# Editing a minibinder against a PEP-utilising enzyme mobile domain

The binder covers a surface made of two helical patches and a loop on the PEP-utilising enzyme mobile domain-containing protein of an Acidimicrobiaceae bacterium. All structures and binding effects here are computed, not measured, and may be mistaken.

Target sequence: MEKIGTGQKTYDYKIIRGLWKRLEGPEDVLDLMDTGTDGVIAVIRDAGATFLSPIFDDLSGVICTEGTIRSHIGIVSREFQIPGLIAAEFSHEPENGTAIILDGTETTGSIYLAD

Starting 94-residue minibinder: MSIEELAKTATDPEHKKLLEEFVGVKKQVRERGKEGKLTAVDVLRYSIAHLRVAKVKYVNKARSAGQEKEAEDYEDDYGKLIDETVEEVERLEQ

In silico complex, binder last:
């Protein structure tokens, strides 16, 4: 498996598999509500992103490039037990729909391409 | 426990009021979804209602644990998020 990124875990989750889905705003959330949230790992810039609230507890995971574990996304990730990666850095961003793995088994959280 | 059950059993008046408001918003979003009428504003209004509940919940939790600095941080951080989201709703409704 190719490792493409790292970040700070929101809690001690294990290995989560899902589909990479970049979301930029509430219109993307509307689209996702129509197509379904099953297996989706939401990818956002802002750990305070408020537009995820309607679908958050249905996601398989969340990745954000900003914020801390005290940010809104960190709080709700722990509350709903949805695996989360904050302050994430990637070597590259895969296309939407790409299968990825969030690996929380080490101190640092990792992102892998699942093939 | 569901949000509806929490609204019935909450003892803090502000928390209870905000829970009741959130229950109403969740119902509206569900109904509009069934009718195919959901909009970006609906998503953001859901988020505002959720954030208001979260703010009171986490501020109260921190204060009950004697963590006043943490409570102030939650109040400020959630306050900013709520204000920014309200501003976005206002822009979309122009």
């Amino acid at each position: 498996m190719e490792k493409i990124g790292t970040g700070q875990k929101t809690y001690d989750y294990k290995i989560i598999r899902g589909l990479w889905k970049r979301l930029e705003g509430p219109e993307d959330v509307l689209d996702l509500m129509d197509t379904g949230t099953d297996g989706v790992i939401a990818v956002i810039r802002d750990a305070g992103a408020t537009f995820l609230s309607p679908i958050f507890d249905d996601l398989s995971g969340v990745i954000c490039t900003e914020g801390t574990i005290r940010s809104h996304i960190g709080i709700v990730s722990r509350e709903f037990q949805i695996p989360g990666l904050i302050a994430a850095e990637f070597s590259h961003e895969p296309e939407n729909g790409t299968a990825i793995i969030l690996d929380g088994t080490e101190t640092t959280g990792s992102i892998y391409l699942a093939d | 426990m569901s949000i509806e059950e929490l609204a019935k059993t909450a003892t803090d008046p502000e928390h209870k009021k905000l829970l009741e408001e959130f229950v109403g918003v969740k119902k509206q979003v569900r109904e509009r979804g069934k009718e195919g009428k959901l909009t970006a504003v609906d998503v953001l209004r859901y988020s505002i209602a959720h954030l208001r509940v979260a703010k009171v919940k986490y501020v109260n939790k921190a204060r009950s644990a004697g963590q006043e600095k943490e409570a102030e941080d939650y109040e400020d951080d959630y306050g900013k998020l709520i204000d920014e989201t309200v501003e976005e709703v206002e822009r979309l409704e122009q």

On the target, one patch includes Pro26, Leu30 and Met33, the loop presents Thr50, Phe51, Ser53 and Pro54, and the other patch includes His72, Ile75, Val76, Glu79 and Phe80. The starting binder meets this surface mainly with helices 3 and 4. Each variant is compared with the parent sequence, the best binder design up to that point.

1. Which ranks higher, the parent sequence or a variant changing histidine 50 to glutamine and leucine 51 to histidine? On helix 3, His50 packs against and hydrogen-bonds to target Ser53, while Leu51 touches target Thr50 and His72. The parent is predicted to bind more strongly. Gln50 keeps only the hydrogen bond, and His51 adds one to target His72. Although further hydrogen bonds form nearby, they may not repay the cost of burying a more polar side chain.

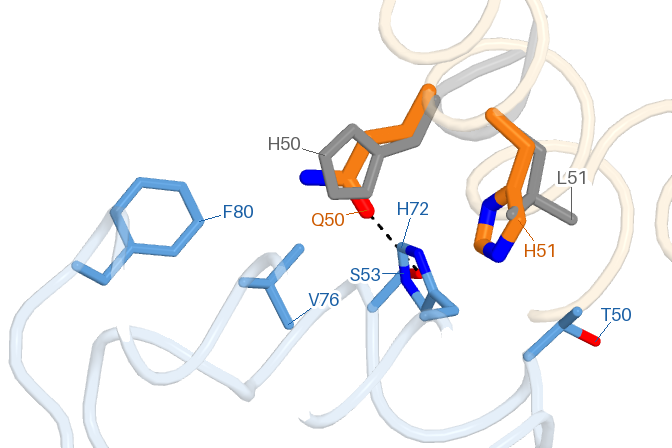
Histidine 50 to glutamine and leucine 51 to histidine, with old side chains gray, new ones orange, and target residues, including Thr50, Ser53 and His72, blue. Each close-up shows one of several predicted models, with close polar atoms joined by dashes; the discussion ignores those that don't recur across predictions.

2. How is a variant changing threonine 39 to valine, tyrosine 78 to arginine and leucine 81 to serine expected to compare with the parent sequence? Loop residue Thr39 grazes target Leu30. On helix 4, Tyr78 rests on target His72 and Ile75, and Leu81 on target Gly48 and Thr50. It is predicted to bind worse than the parent. Val39 still only grazes, Arg78 loses Ile75, and Ser81 hardly reaches its partners, suggesting that helix 4 gives up useful packing.

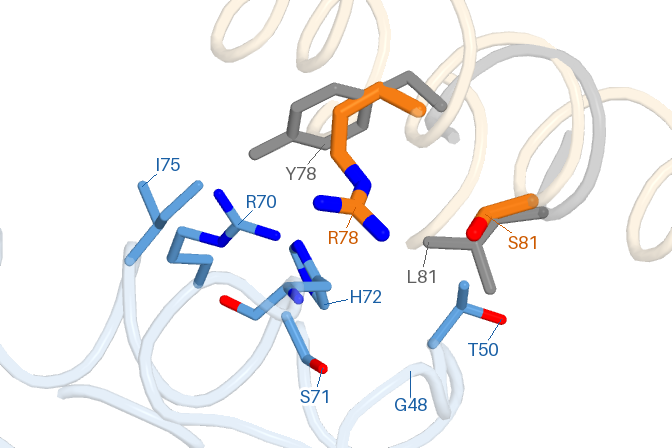
Tyrosine 78 to arginine and leucine 81 to serine, beside target Gly48, Thr50, His72 and Ile75.

3. What follows from changing alanine 40 to leucine and valine 43 to methionine? On helix 3, Ala40 touches target Pro26 and Glu27, and Val43 nestles among target Pro26, Val29, Leu30, Phe51 and Pro54. Predicted binding drops sharply. The variant has no reliable placement on the target, perhaps because one or both larger side chains overfill a snug site.

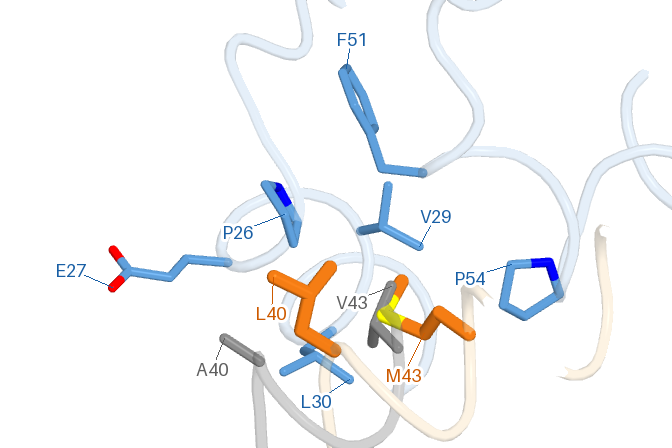
Alanine 40 to leucine and valine 43 to methionine, near target Pro26, Glu27 and Leu30.

4. Does changing valine 43 to asparagine and tyrosine 78 to phenylalanine improve, impair or maintain predicted binding? Val43 fills the target's nonpolar pocket, and Tyr78 lies against target His72 and Ile75. The edits are expected to impair it severely. No dependable complex emerges. Burying a polar amide is a plausible cause, though the missing tyrosine hydroxyl could contribute.

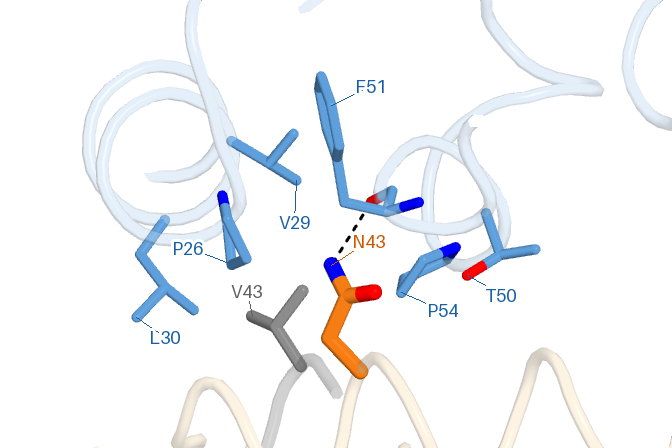
Valine 43 to asparagine, among target Pro26, Leu30, Phe51 and Pro54.

5. Would changing leucine 44 to isoleucine, histidine 50 to phenylalanine and leucine 81 to serine improve on the parent sequence? Leu44, on helix 3, touches target Pro26, His50 bonds to target Ser53, and Leu81 covers target Gly48 and Thr50. No, a major setback is predicted. The binding geometry is too uncertain to assign blame, although Ser81 has now appeared in two losing variants and may be too small.

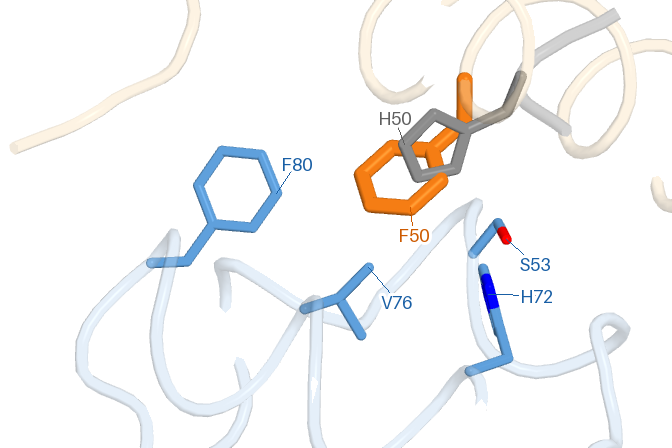
Histidine 50 to phenylalanine, with target Ser53, His72, Val76 and Phe80.

6. Does changing leucine 44 to isoleucine and tyrosine 46 to isoleucine improve or worsen modelled binding? Leu44 meets target Pro26, while Tyr46, also on helix 3, lies across target Ser53 and Pro54. It greatly worsens predicted binding. There is no trustworthy structure to inspect, but isoleucine probably cannot replace the ring's broad surface, and branching close to the backbone may strain the helix.

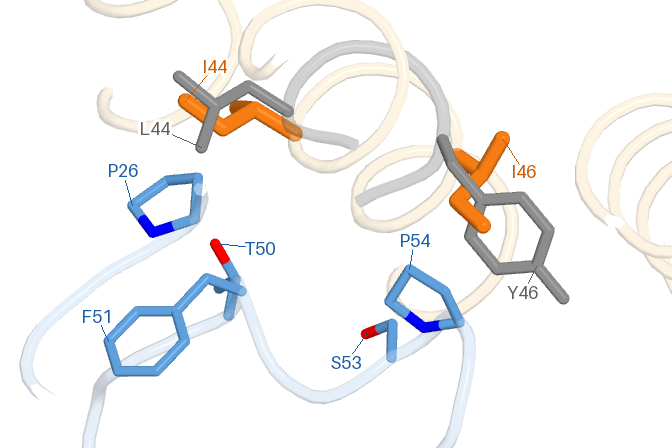
Leucine 44 to isoleucine and tyrosine 46 to isoleucine, near target Pro26, Ser53 and Pro54.

7. Which is predicted to bind more strongly, the parent sequence or a variant changing histidine 50 to phenylalanine and threonine 85 to tyrosine? His50 hydrogen-bonds to target Ser53, and Thr85, on helix 4, to target Thr50. The parent is predicted to be far stronger. The variant finds no convincing fit. Phenylalanine cannot make the first bond and tyrosine may be too long for the second, but their effects cannot be separated.

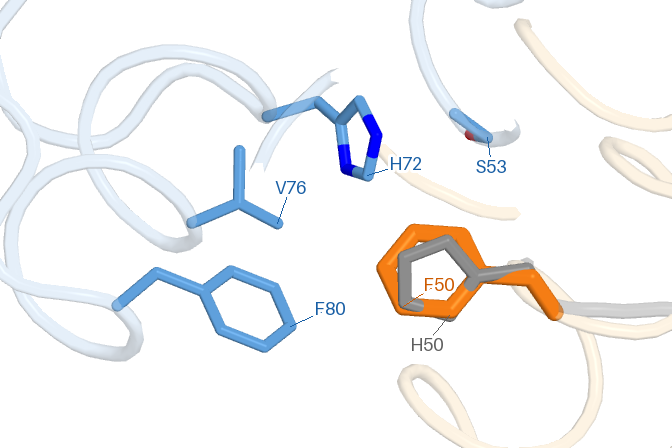
Histidine 50 to phenylalanine, laid onto the parent's pose beside target Ser53, His72, Val76 and Phe80.

8. Is a variant changing valine 43 to methionine and histidine 50 to glutamine expected to bind better or worse? Val43 occupies the pocket by target Pro26 and Leu30, and His50 contacts target Ser53. Far worse than the parent, by prediction. Its position on the target is unresolved, as with the earlier Met43 variant, which again suggests limited room in that pocket.

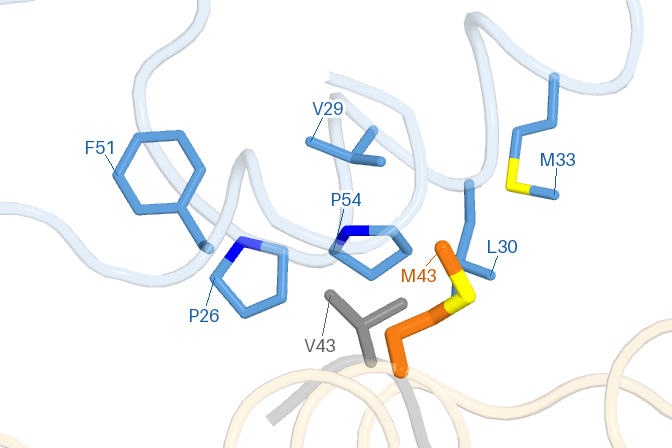
Valine 43 to methionine, among target Pro26, Leu30, Phe51 and Pro54.

9. What is the outcome of changing glycine 33 to phenylalanine and histidine 50 to phenylalanine? Gly33, on helix 2, has no steady target contact, and His50 engages only target Ser53. A large improvement is predicted, and this variant becomes the parent sequence. Phe33 reaches target Met33, Phe50 packs against target Ser53, His72, Val76 and Phe80, and binder Tyr78 gains a hydrogen bond to His72. Covering nonpolar surface on both patches probably outweighs the lost bond to Ser53. Phe50 fares poorly in other combinations, so the credit goes to the pair.

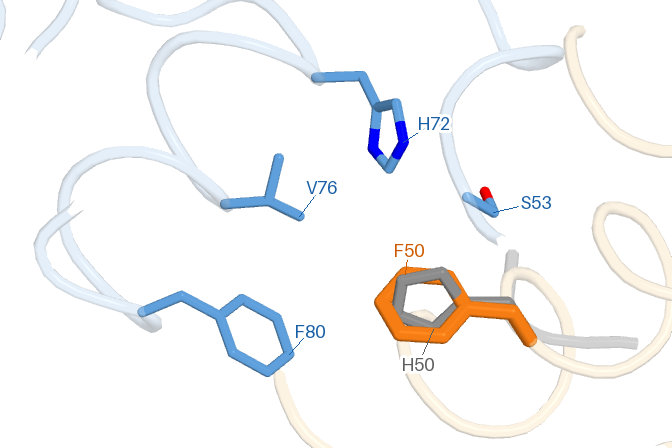
Histidine 50 to phenylalanine, facing target Ser53, His72, Val76 and Phe80.

10. Is predicted binding improved, impaired or maintained by changing phenylalanine 33 to glycine and tyrosine 78 to leucine? Phe33 covers target Met33, while Tyr78 bonds to target His72 and packs against it and Ile75. It is expected to be badly impaired. No reliable binding mode remains despite Phe50, suggesting that this ring needs support from one or both of the removed aromatics.

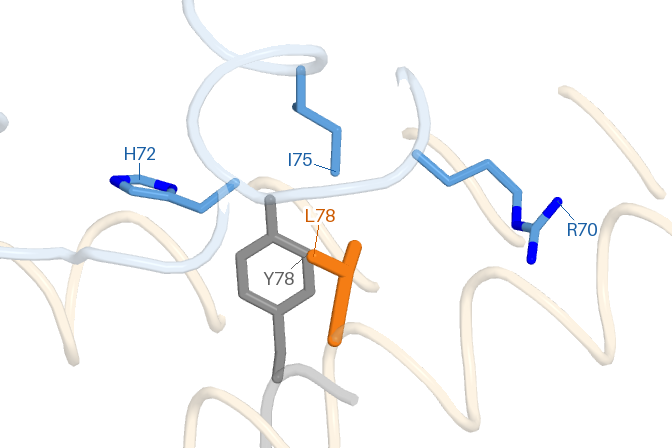
Tyrosine 78 to leucine, beside target Arg70, His72 and Ile75.

11. Is changing leucine 38 to alanine and leucine 44 to tyrosine expected to give a better binder? Loop residue Leu38 touches target Leu30 and Met33, and Leu44 touches target Pro26. Yes, an improvement is predicted, and both edits carry forward. Ala38 only brushes Leu30, but Tyr44 spans Pro26 and target Phe51. Binder Val43 regains Phe51, while contacts with target Glu27 and Val29 lapse. The added aromatic packing may more than offset the losses.

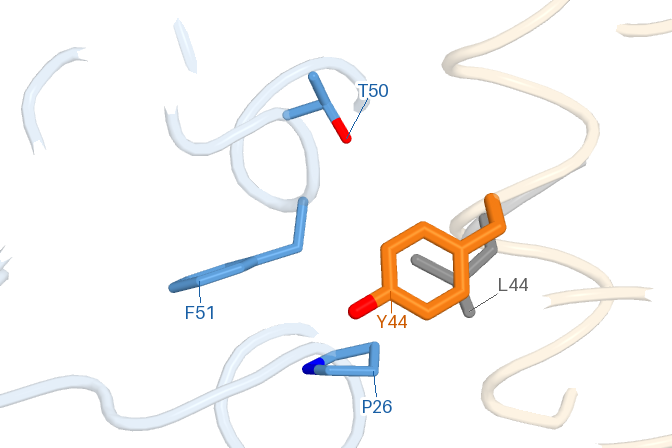
Leucine 44 to tyrosine, with target Pro26, Thr50 and Phe51.

12. Does changing phenylalanine 33 to glycine and phenylalanine 50 to histidine help or harm computed binding? Phe33 now rests on target Met33 and Asp34, and Phe50 on target His72, Val76 and Phe80. It does great harm to predicted binding. Gly33 makes no lasting contact, and His50 bonds to target Ser53 but retains only Phe80 from that cluster. Binder Tyr78 also loses its bond to His72. The reversal supports the value of the two rings together.

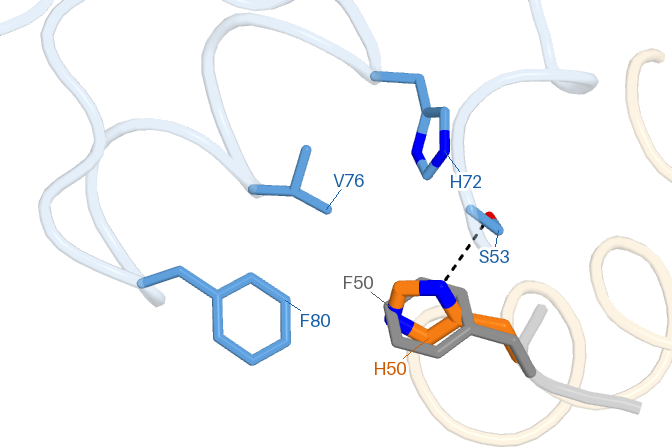
Phenylalanine 50 to histidine, facing target Ser53, His72, Val76 and Phe80.

13. How does a variant changing serine 2 to threonine, tyrosine 46 to histidine and aspartate 73 to glutamate rank against the parent sequence? Tyr46 covers target Ser53 and Pro54, whereas Ser2, in a loop, and Asp73, on helix 4, have no steady partners. The parent is predicted to bind much more strongly. Thr2 stays clear, Glu73 skims target Arg70, and His46 loses both of tyrosine's contacts. That loss seems the likeliest cause, even though binder Phe33 picks up target Leu30.

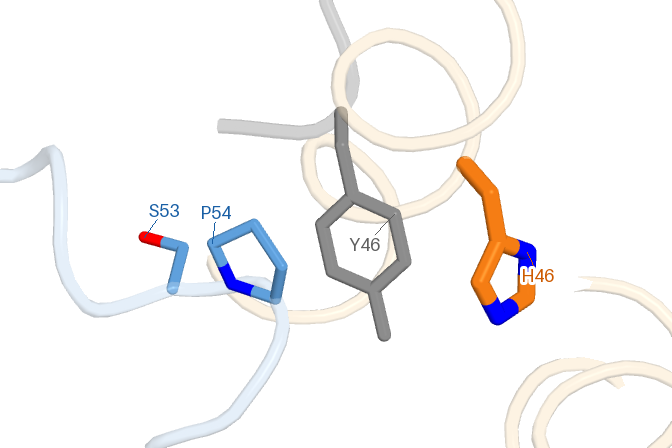
Tyrosine 46 to histidine, beside target Ser53 and Pro54.

14. Would predicted binding be stronger or weaker after changing phenylalanine 33 to glutamine and leucine 51 to tyrosine? Phe33 touches target Met33 and Asp34, and Leu51 touches target Thr50 and His72. The computed result is much worse. Gln33 keeps only Met33. Tyr51 retains its partners and bonds to the backbone of target Ala49, but binder Ser47, Leu81 and Thr85 each lose a contact with Thr50, while Tyr44 gains one. The bulkier ring may disturb the fit around the target loop.

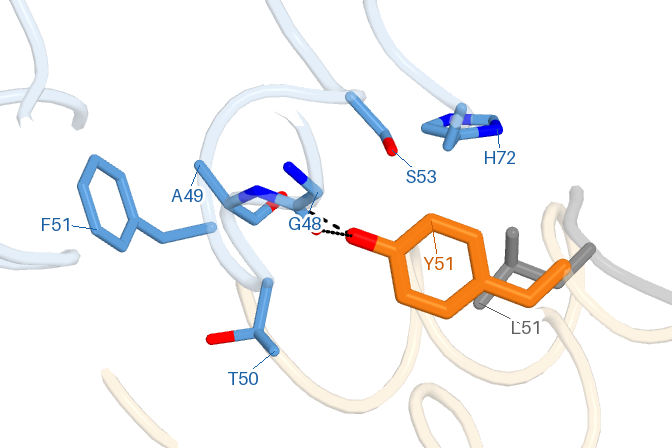
Leucine 51 to tyrosine, near target Ala49, Thr50 and His72.

15. What happens on changing valine 43 to lysine and leucine 81 to histidine? Val43 sits among target Pro26, Leu30, Phe51 and Pro54, and Leu81 now meets target Thr50 and His72. A steep reduction in binding is predicted. The complex cannot be modelled with confidence, but a long, charged lysine probably suits the small nonpolar pocket poorly, and His81 may add to the cost.

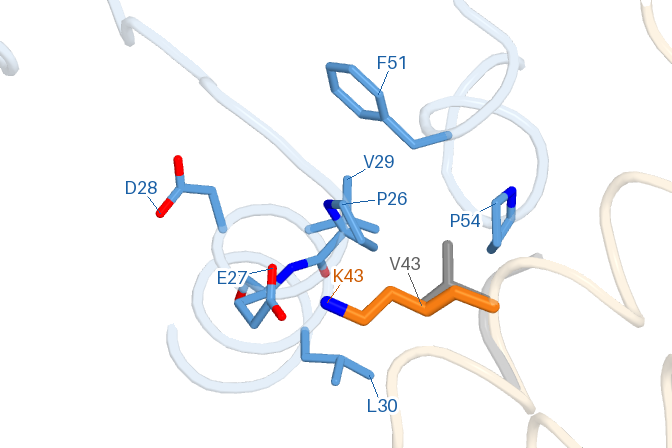
Valine 43 to lysine, laid onto the parent's pose among target Pro26, Leu30, Phe51 and Pro54.

16. Will changing alanine 38 to phenylalanine, tyrosine 58 to phenylalanine and tyrosine 78 to phenylalanine improve, impair or maintain predicted binding? Ala38 grazes target Leu30. Tyr58, on helix 3, and Tyr78 both touch target Ile75, and Tyr78 also packs against and bonds to target His72. Severe impairment is expected. Phe38 gains packing on target Leu30 and Met33, and the other two rings keep Ile75, but Phe78 loses His72 entirely. The tyrosine hydroxyls may therefore matter, particularly at 78.

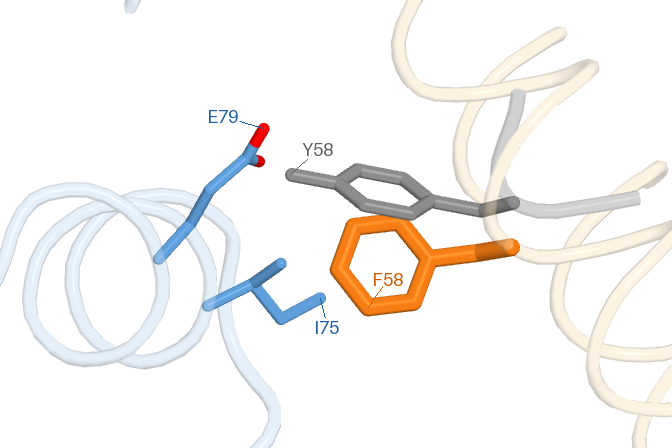
Tyrosine 58 to phenylalanine, beside target Ile75 and Glu79.

17. Would it pay to change phenylalanine 33 to asparagine, threonine 39 to tryptophan and tyrosine 78 to leucine? Phe33 covers target Met33 and Asp34, Thr39 brushes target Leu30, and Tyr78 holds target His72 and Ile75. No, the prediction is a large setback. Asn33 trades packing for a hydrogen bond to Asp34, Trp39 remains peripheral, and Leu78 has no steady contact. Binder Ala38 settles against Leu30, apparently too little to replace two well-placed rings.

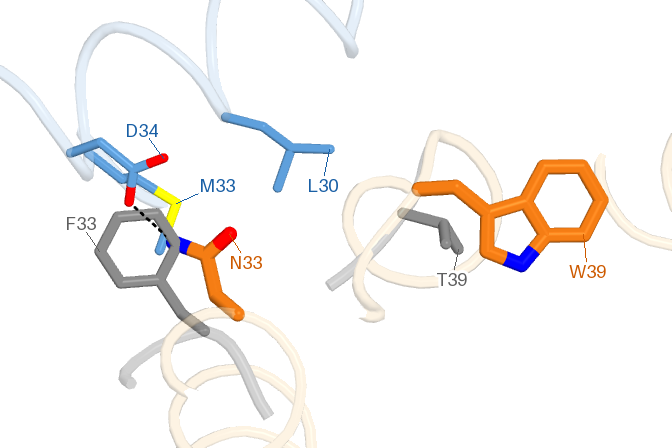
Phenylalanine 33 to asparagine and threonine 39 to tryptophan, near target Leu30, Met33 and Asp34.

18. Does changing valine 29 to phenylalanine, lysine 57 to arginine and threonine 85 to aspartate improve or worsen modelled binding? Val29, on helix 2, lacks a steady contact, Lys57, on helix 3, forms a salt bridge with target Glu79, and Thr85 bonds to target Thr50. It improves predicted binding, and all three edits are kept. Phe29 reaches target Leu30, Met33 and Pro54, Arg57 preserves the bridge, and Asp85 both bonds to and packs against Thr50. Binder Ser47 gains a bond to Thr50, though Tyr44 loses target Phe51. New nonpolar packing and a closer polar fit could both contribute.

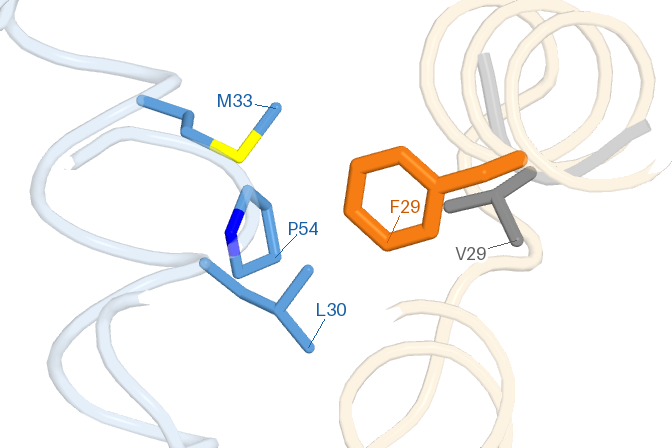
Valine 29 to phenylalanine, with target Leu30, Met33 and Pro54.

This variant is the best overall and is predicted to bind far better than the start, with a confidently modelled interface. It carries the new residues Phe29, Phe33, Ala38, Tyr44, Phe50, Arg57 and Asp85.

Final sequence: MSIEELAKTATDPEHKKLLEEFVGVKKQFRERFKEGKATAVDVYRYSIAFLRVAKVRYVNKARSAGQEKEAEDYEDDYGKLIDEDVEEVERLEQ

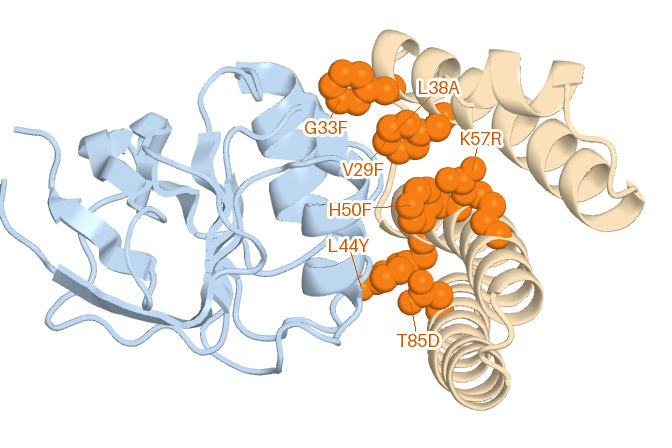
The final complex, with the target pale blue, the binder pale orange, and side chains that differ from the start as orange spheres.

The predictions favor a binder that covers both helical patches with aromatic side chains. On one side, binder Phe29 and Phe33 cover the area around target Leu30 and Met33, with Tyr44 on target Pro26 and a compact, nonpolar Val43 in the adjoining pocket. On the other, binder Phe50 meets target His72, Val76 and Phe80, while Tyr58 and Tyr78 rest on target Ile75 and hydrogen-bond to Glu79 and His72, respectively. A positive side chain at binder position 57 pairs with target Glu79.

Along the loop, the favored arrangement lays binder Tyr46 over target Ser53 and Pro54, and surrounds target Thr50 with leucines at 51 and 81 and short hydrogen-bonding side chains at 47 and 85.

Because the edits come in groups, lessons about single positions remain inferences. The predictions disfavor long or polar residues at binder position 43, replacing the tyrosines at 46 and 78 or the leucines at 51 and 81, and giving up nonpolar packing merely to gain a hydrogen bond.